The target is an OmpA-like domain-containing protein from Hyphomicrobiales, and the binder is an 86-residue minibinder.

Target sequence: MREAIQATDIFFYSGKAVPGSEQMPVLDRLADQIKEFAKNARKSGVTARFMLTGHADAMGRETANVSISAARAETVRALLNKRGVAPELLLVRGAGTFEPVVPENSRTGSSTNRRVSITVTLE

Starting binder sequence: MLDIEINFYGEKKDEKRGILYFLLEERYKGKPGHLFLAEVTKKGKITIYFALKSEPKDPEKRAVYEEAKKLMIEKIKKNPEYKKFL

Everything said here about structure and binding is a computed estimate drawn from predicted interfaces; none of it has been measured.

The mutant I19N+E25N is much less likely to bind than the starting design, by the model. Both residues sit on the binder's strand 2. I19 only grazes the target's R61, while E25 forms a salt bridge with the target's R93. The model finds no reliable placement for the mutant, so its new contacts can't be read. Asparagine carries no charge, so losing the ion pair with R93 probably contributes, though the two replacements can't be separated. The starting design remains the current lead.

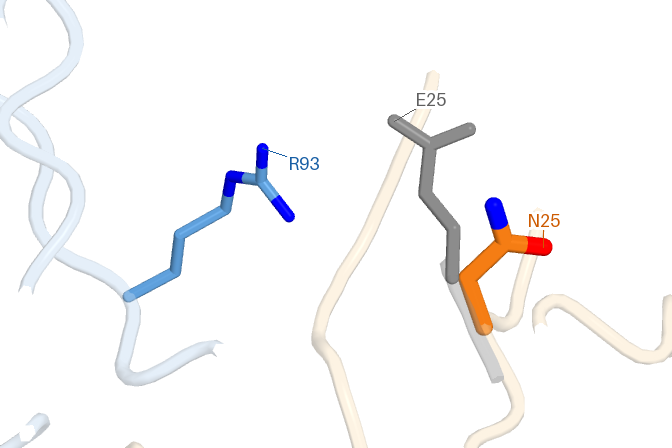
Close-up of E25N with the target's R93, showing the old side chain in gray, the new one in orange and the target in blue. Each close-up shows one of several predicted models, with close polar atoms joined by dashes; some don't hold up in repeat predictions, and the text doesn't count them.

Y21F+G33P ranks worse than the current lead. Y21, on strand 2, packs against the target's E62 and hydrogen-bonds to that residue's backbone; F21 keeps the packing but loses the hydrogen bond, presumably because phenylalanine has no hydroxyl. On strand 3, G33 lies loosely near the target's M51 and R93, and P33 has no lasting contact there. The neighboring P32 picks up packing on the target's L91. Either replacement could be behind the predicted loss, and the lead is unchanged.

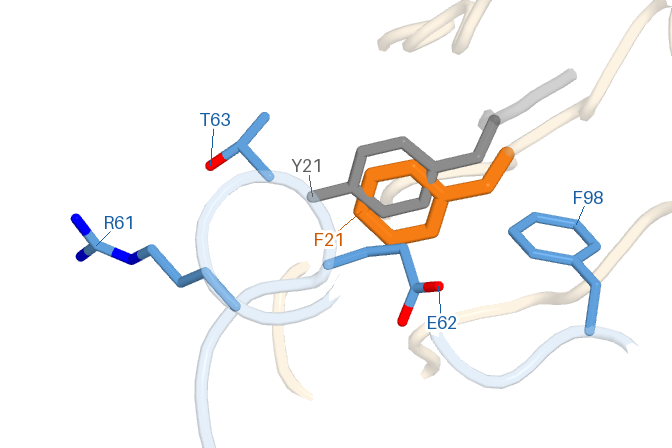
Close-up of Y21F with the target's R61, E62, T63 and F98.

Y49F+A51P is more likely to bind than the starting design, by the model, and becomes the current lead. On strand 4, F49 packs on the target's T63 just as Y49 did. In the loop that follows, A51 lightly touches the target's V66 and A70, and P51 adds an equally light touch on S67. The binder's P32 also now packs on the target's M51. These are small shifts, and they don't fully explain the predicted gain or say which replacement matters more.

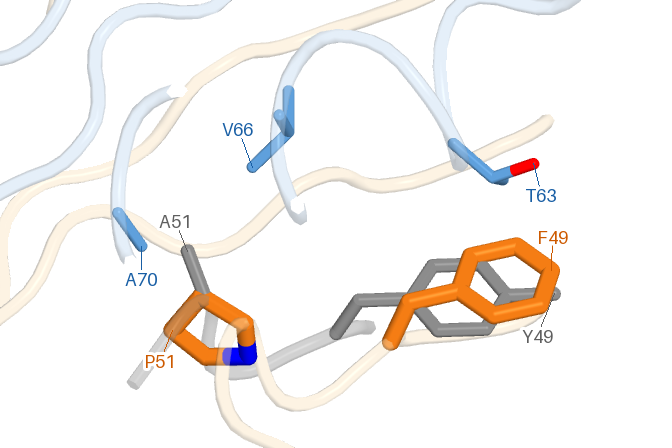
Close-up of Y49F and A51P with the target's T63, V66 and A70.

R17M+L37I ranks level with the current lead, which stays in place. R17, in a loop, sits near the target's R61, two positive charges together; M17 still packs there without the repulsion. On strand 3, L37 packs on the target's E62, T63, V66 and F98, whereas I37 keeps only T63 and V66. Elsewhere, the binder's K12 packs on T97, L23 reaches V66 and E39 hydrogen-bonds to T63, while P32 lets go of M51. The gains and losses may simply cancel.

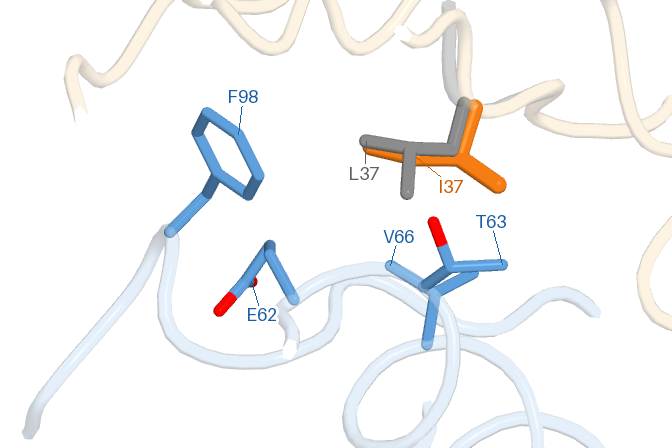
Close-up of L37I with the target's E62, T63, V66 and F98.

E11T+L35F brings no real change in predicted binding, so the lead is kept. E11, on strand 1, has only a glancing contact with the target's F98, and T11 has the same. L35, on strand 3, packs on the target's R93 and A95, and so does F35, which suggests that this spot accepts an aromatic ring as readily as a leucine. The binder's L52 gains packing on V92, but P32 loses M51 and F49 loses T63.

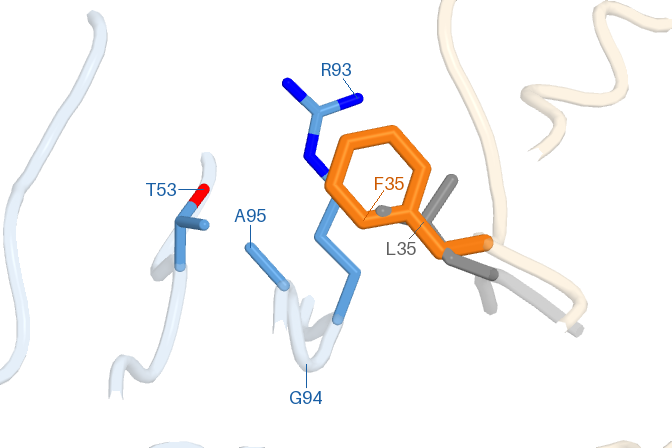
Close-up of L35F with the target's T53, R93, G94 and A95.

L35W+L37I also comes out about even with the current lead and isn't carried forward. W35 spreads over the target's T53 and G94 as well as R93 and A95, as its larger surface would allow. I37 this time keeps T63, V66 and F98 and gives up only E62. K12 packs on T97, E39 hydrogen-bonds to T63 and P51 packs on V66, yet the binder's E25 loses its salt bridge with R93. That loss may offset the added packing.

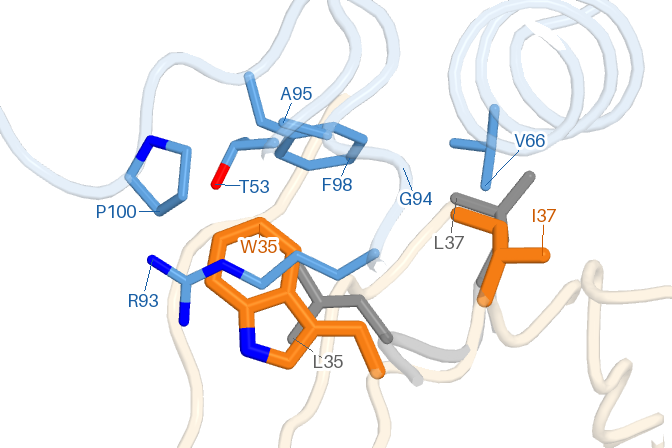
Close-up of L35W and L37I with the target's T53, V66, R93, G94, A95, F98 and P100.

L23V+L52A is predicted to weaken binding severely. L23, on strand 2, packs on the target's A95 and F98; V23, a smaller side chain, holds only F98. L52, in the loop after strand 4, brushes the target's A70 and E74, and A52 has no lasting contact. The binder's Y9 shifts onto A95, F98 and P100 but loses its hydrogen bond to E99. The lost reach at positions 23 and 52 probably hurts, in unknown proportion. The lead stands.

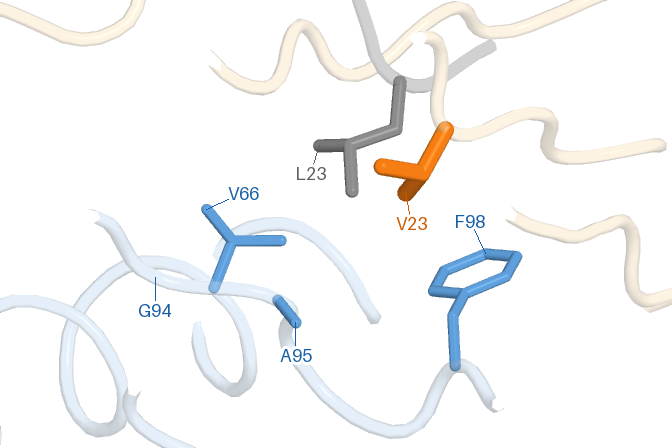
Close-up of L23V with the target's V66, G94, A95 and F98.

L23Y+L52P ranks worse than the current lead, which is retained. Y23 hydrogen-bonds to the target's E62 and packs on E62 and F98, but it gives up A95. P52 packs on A70, more firmly than L52 did. Y9 gains a hydrogen bond to R93 and packing on F98, while the binder's L37 loses F98. On paper the mutant gains contacts, so a count of them doesn't explain the result; a polar hydroxyl in a greasy spot may be part of the cost.

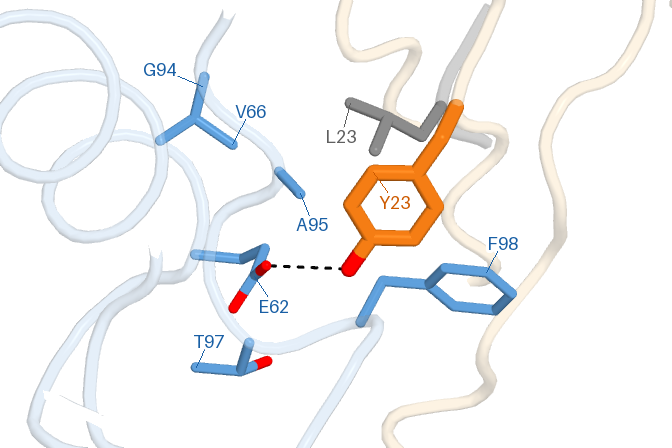
Close-up of L23Y with the target's E62, V66, G94, A95, T97 and F98.

E11A+L37G is less likely to bind than the current lead, by the model. A11 grazes F98 much as E11 did. G37 is left with faint touches on the target's T63 and V66, where L37 packed on those two plus E62 and F98. Glycine has no side chain to fill that space, which is the likelier source of the loss. New packing by Y9 on F98, R17 on G60 and Y21 on R61 doesn't make up for it, and the lead is unchanged.

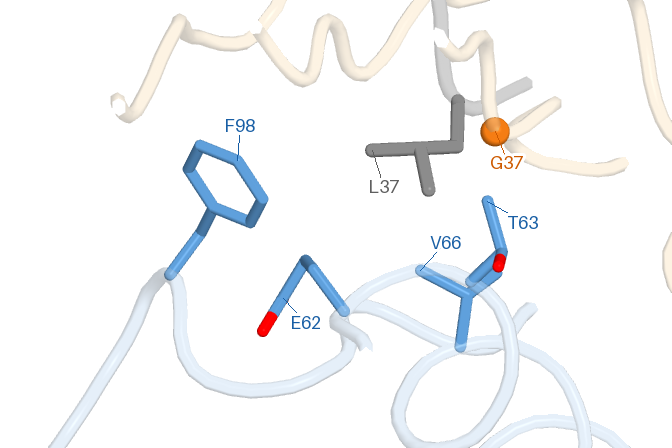
Close-up of L37G with the target's E62, T63, V66 and F98.

K12R+L37A+E39M ranks far below the current lead. On strand 1, K12 hydrogen-bonds to the target's T97 and packs on F98; R12 keeps both and adds a salt bridge with E104. On strand 3, A37 retains T63 and V66 but loses E62 and F98, and M39 has no lasting contact where E39 made a salt bridge with the target's R61. Uncharged methionine can't replace that ion pair, so the strand 3 changes probably outweigh the gains at position 12. The lead is kept.

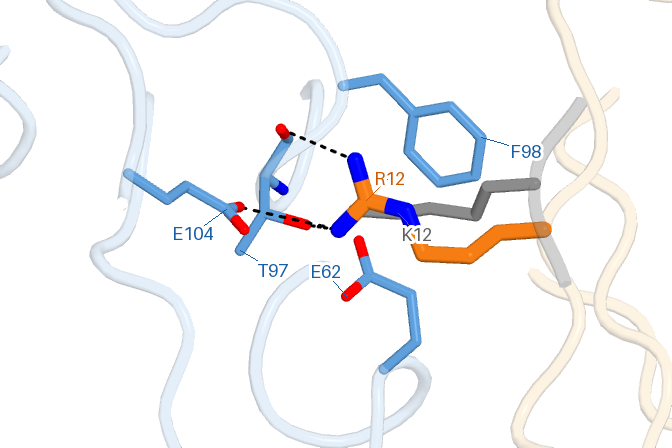
Close-up of K12R with the target's E62, T97, F98 and E104.

E11Y+R17Y+L23V is predicted to weaken binding by a large margin, leaving the lead as it was. Y11 adds nothing to the glancing contact with F98, and Y17 packs on R61 without the like charge of R17. V23 again holds F98 but not A95, and the binder's L37 loses F98 too. The smaller side chain at position 23 is a plausible contributor, as it was alongside L52A, but three replacements came together here.

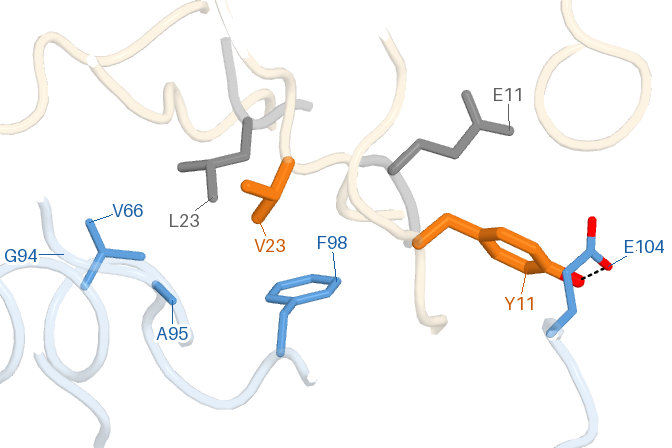
Close-up of E11Y and L23V with the target's V66, G94, A95, F98 and E104.

I19W+Y21F+E25M is much less likely to bind than the current lead, by the model. All three positions are on strand 2. In the lead, I19 grazes R61, Y21 packs on E62 and E25 pairs with R93. The mutant has no dependable modelled placement, so what the new side chains do is unknown. Methionine is neutral and can't form the salt bridge with R93, which may matter most, but the replacements aren't isolated. The lead remains.

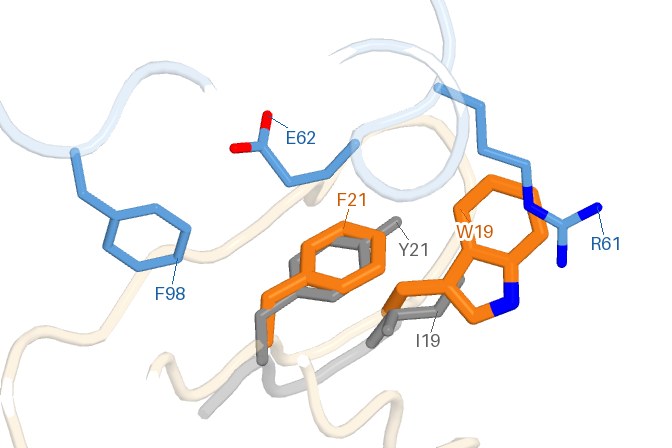
Close-up of I19W and Y21F with the target's R61, E62 and F98.

L37A+P51G ranks worse than the current lead and is set aside. A37 packs only on the target's V66, losing E62, T63 and F98. G51 keeps the same light touches on V66, S67 and A70 as P51, while P32 loses M51. Alanine's small size probably leaves the patch under position 37 poorly covered, though a contribution from P51G can't be excluded.

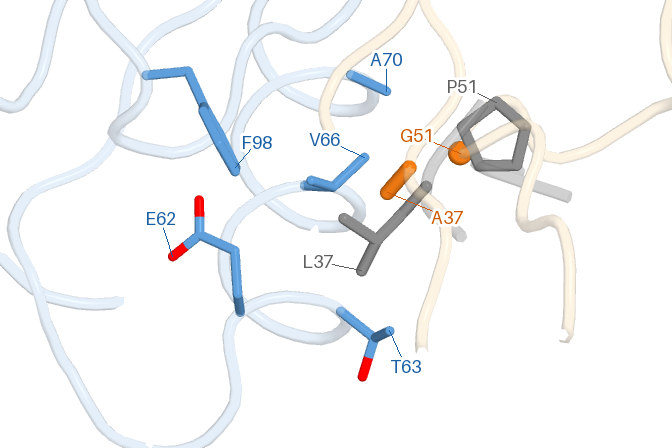
Close-up of L37A and P51G with the target's E62, T63, V66, A70 and F98.

P32G+E39D is predicted to weaken binding heavily. Both positions are on strand 3, where P32 packs on the target's M51 and E39 pairs with R61. No trustworthy placement emerges for the mutant. Aspartate keeps the negative charge, so charge alone can't account for the drop; its shorter side chain, or the loss of P32's bulk, may. The lead is unchanged.

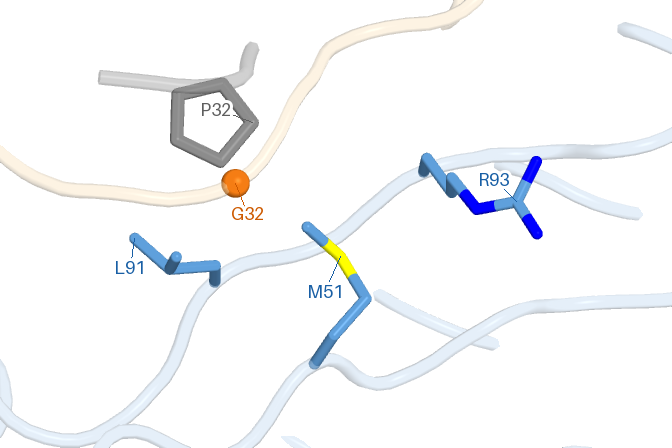
Close-up of P32G with the target's M51, L91 and R93.

K12L+I19D+E25D also ranks far below the current lead, which stays. L12 can't offer the charge or the hydrogen bond that K12 gives T97. D19 puts a negative charge near R61, and D25 keeps the charge of E25 on a shorter side chain. The model again gives no reliable placement, so the contacts can't say which replacement does the damage.

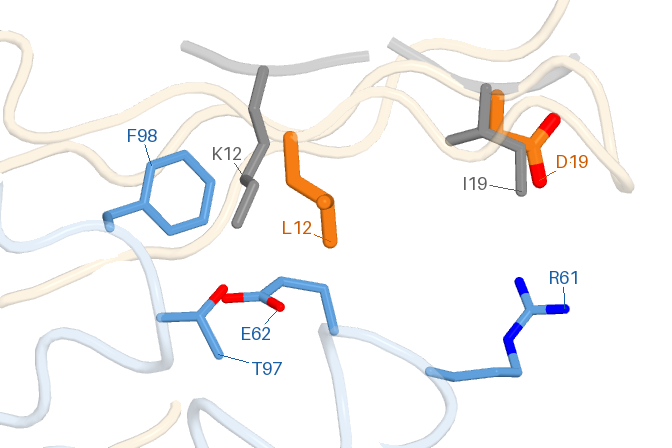
Close-up of K12L and I19D, with the variant laid onto the earlier design's pose, and the target's R61, E62, T97 and F98.

Y9R+E11M+I19F is more likely to bind than the current lead, by the model, and takes its place. On strand 1, Y9 hydrogen-bonds to the target's E99 and packs on it; R9 forms a salt bridge with E99, though it also sits near the like-charged R93. M11 grazes F98 as E11 did. On strand 2, F19 packs on R61, which I19 only brushed. R17 also gains G60, and P51 packs on V66 and A70. The opposite charge facing E99 and the larger ring over R61 both plausibly help.

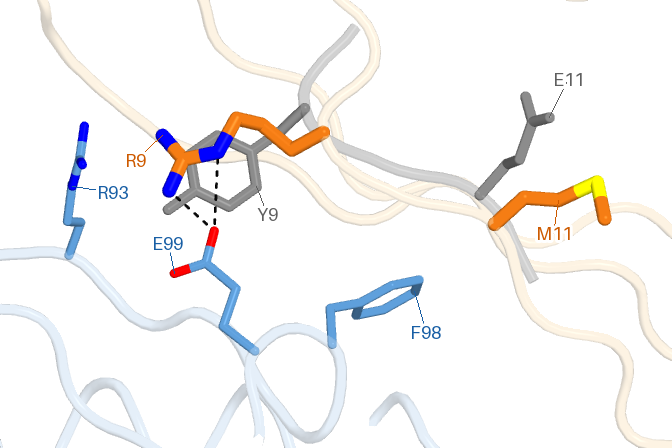
Close-up of Y9R and E11M with the target's R93, F98 and E99.

L23F+E81V ranks worse than the current lead, which is retained. F23 packs on A95 and F98, the same two target residues as L23. Position 81, on helix 2, has no lasting contact with the target before or after. The contacts therefore don't explain the result; a bulkier ring may fit this spot less well, but that is a guess.

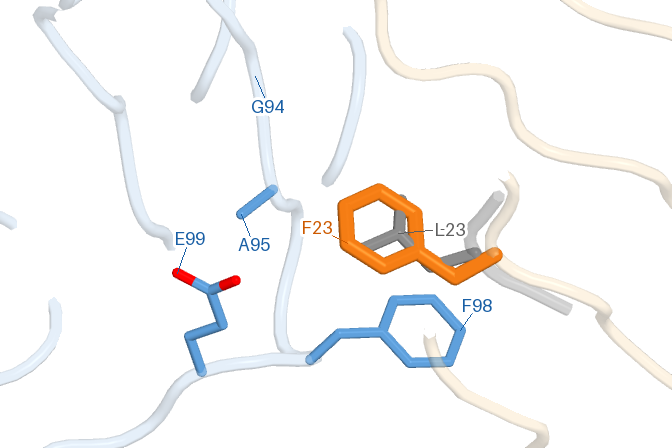
Close-up of L23F with the target's G94, A95, F98 and E99.

F50W+I76V is predicted to strengthen binding over the current lead and replaces it. Position 50 is in the loop before P51, and position 76 is on helix 1. Neither residue has a lasting contact with the target in either version, and the one noted change is a loss, P51 no longer packing on A70. The interface gives no reason for the gain; an effect on the binder's own fold is possible but not shown.

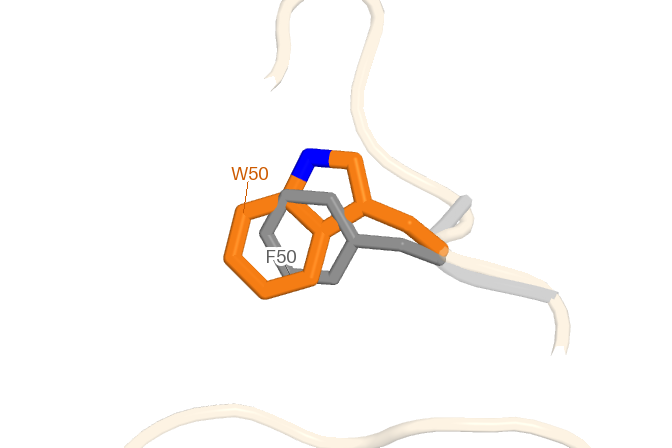
Close-up of F50W, with no target residue close enough to be drawn.

This last mutant is the overall best, and it ranks far better than the starting design. It carries Y9R, E11M, I19F, Y49F, F50W, A51P and I76V.

Final binder sequence: MLDIEINFRGMKKDEKRGFLYFLLEERYKGKPGHLFLAEVTKKGKITIFWPLKSEPKDPEKRAVYEEAKKLMIEKVKKNPEYKKFL

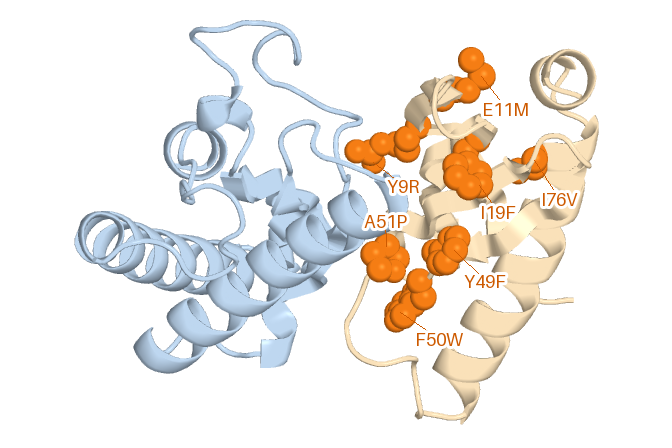
The whole final complex, with the target in pale blue, the binder in pale orange and the side chains that differ from the start as orange spheres.

What the predictions favor is a binder that matches the target's charges around a greasy center. L23 and L37 cover that center, over A95 and F98 and over E62, T63, V66 and F98. Leucine is the best choice seen at 23: valine, tyrosine and phenylalanine all appear in lower-ranked mutants, always with a partner edit. At 37, isoleucine holds level, while alanine and glycine appear only in losing combinations, so a branched, greasy side chain looks safest. Position 35, over R93 and A95, accepts leucine, phenylalanine or tryptophan.

Around that center, the target's arginines call for acids of the right length. E25 faces R93 and E39 faces R61, and every mutant that changes either one falls far behind, even with aspartate, though never as a single edit. The target's E99 is suited by a positive side chain such as R9. K12 serves T97 and, in the final design, E104; arginine makes similar contacts there, but its own effect was never isolated. An aromatic at 19 can rest on R61, yet only phenylalanine appears in a better-ranked mutant, and tryptophan came with other changes.

The things to avoid are small residues at 37, neutral ones at 25 and 39, and, more tentatively, glycine at 32 or proline at 33. Position 11 barely meets the target whatever it holds. Finally, the gain with F50W+I76V is a reminder that contacts alone don't account for every predicted improvement.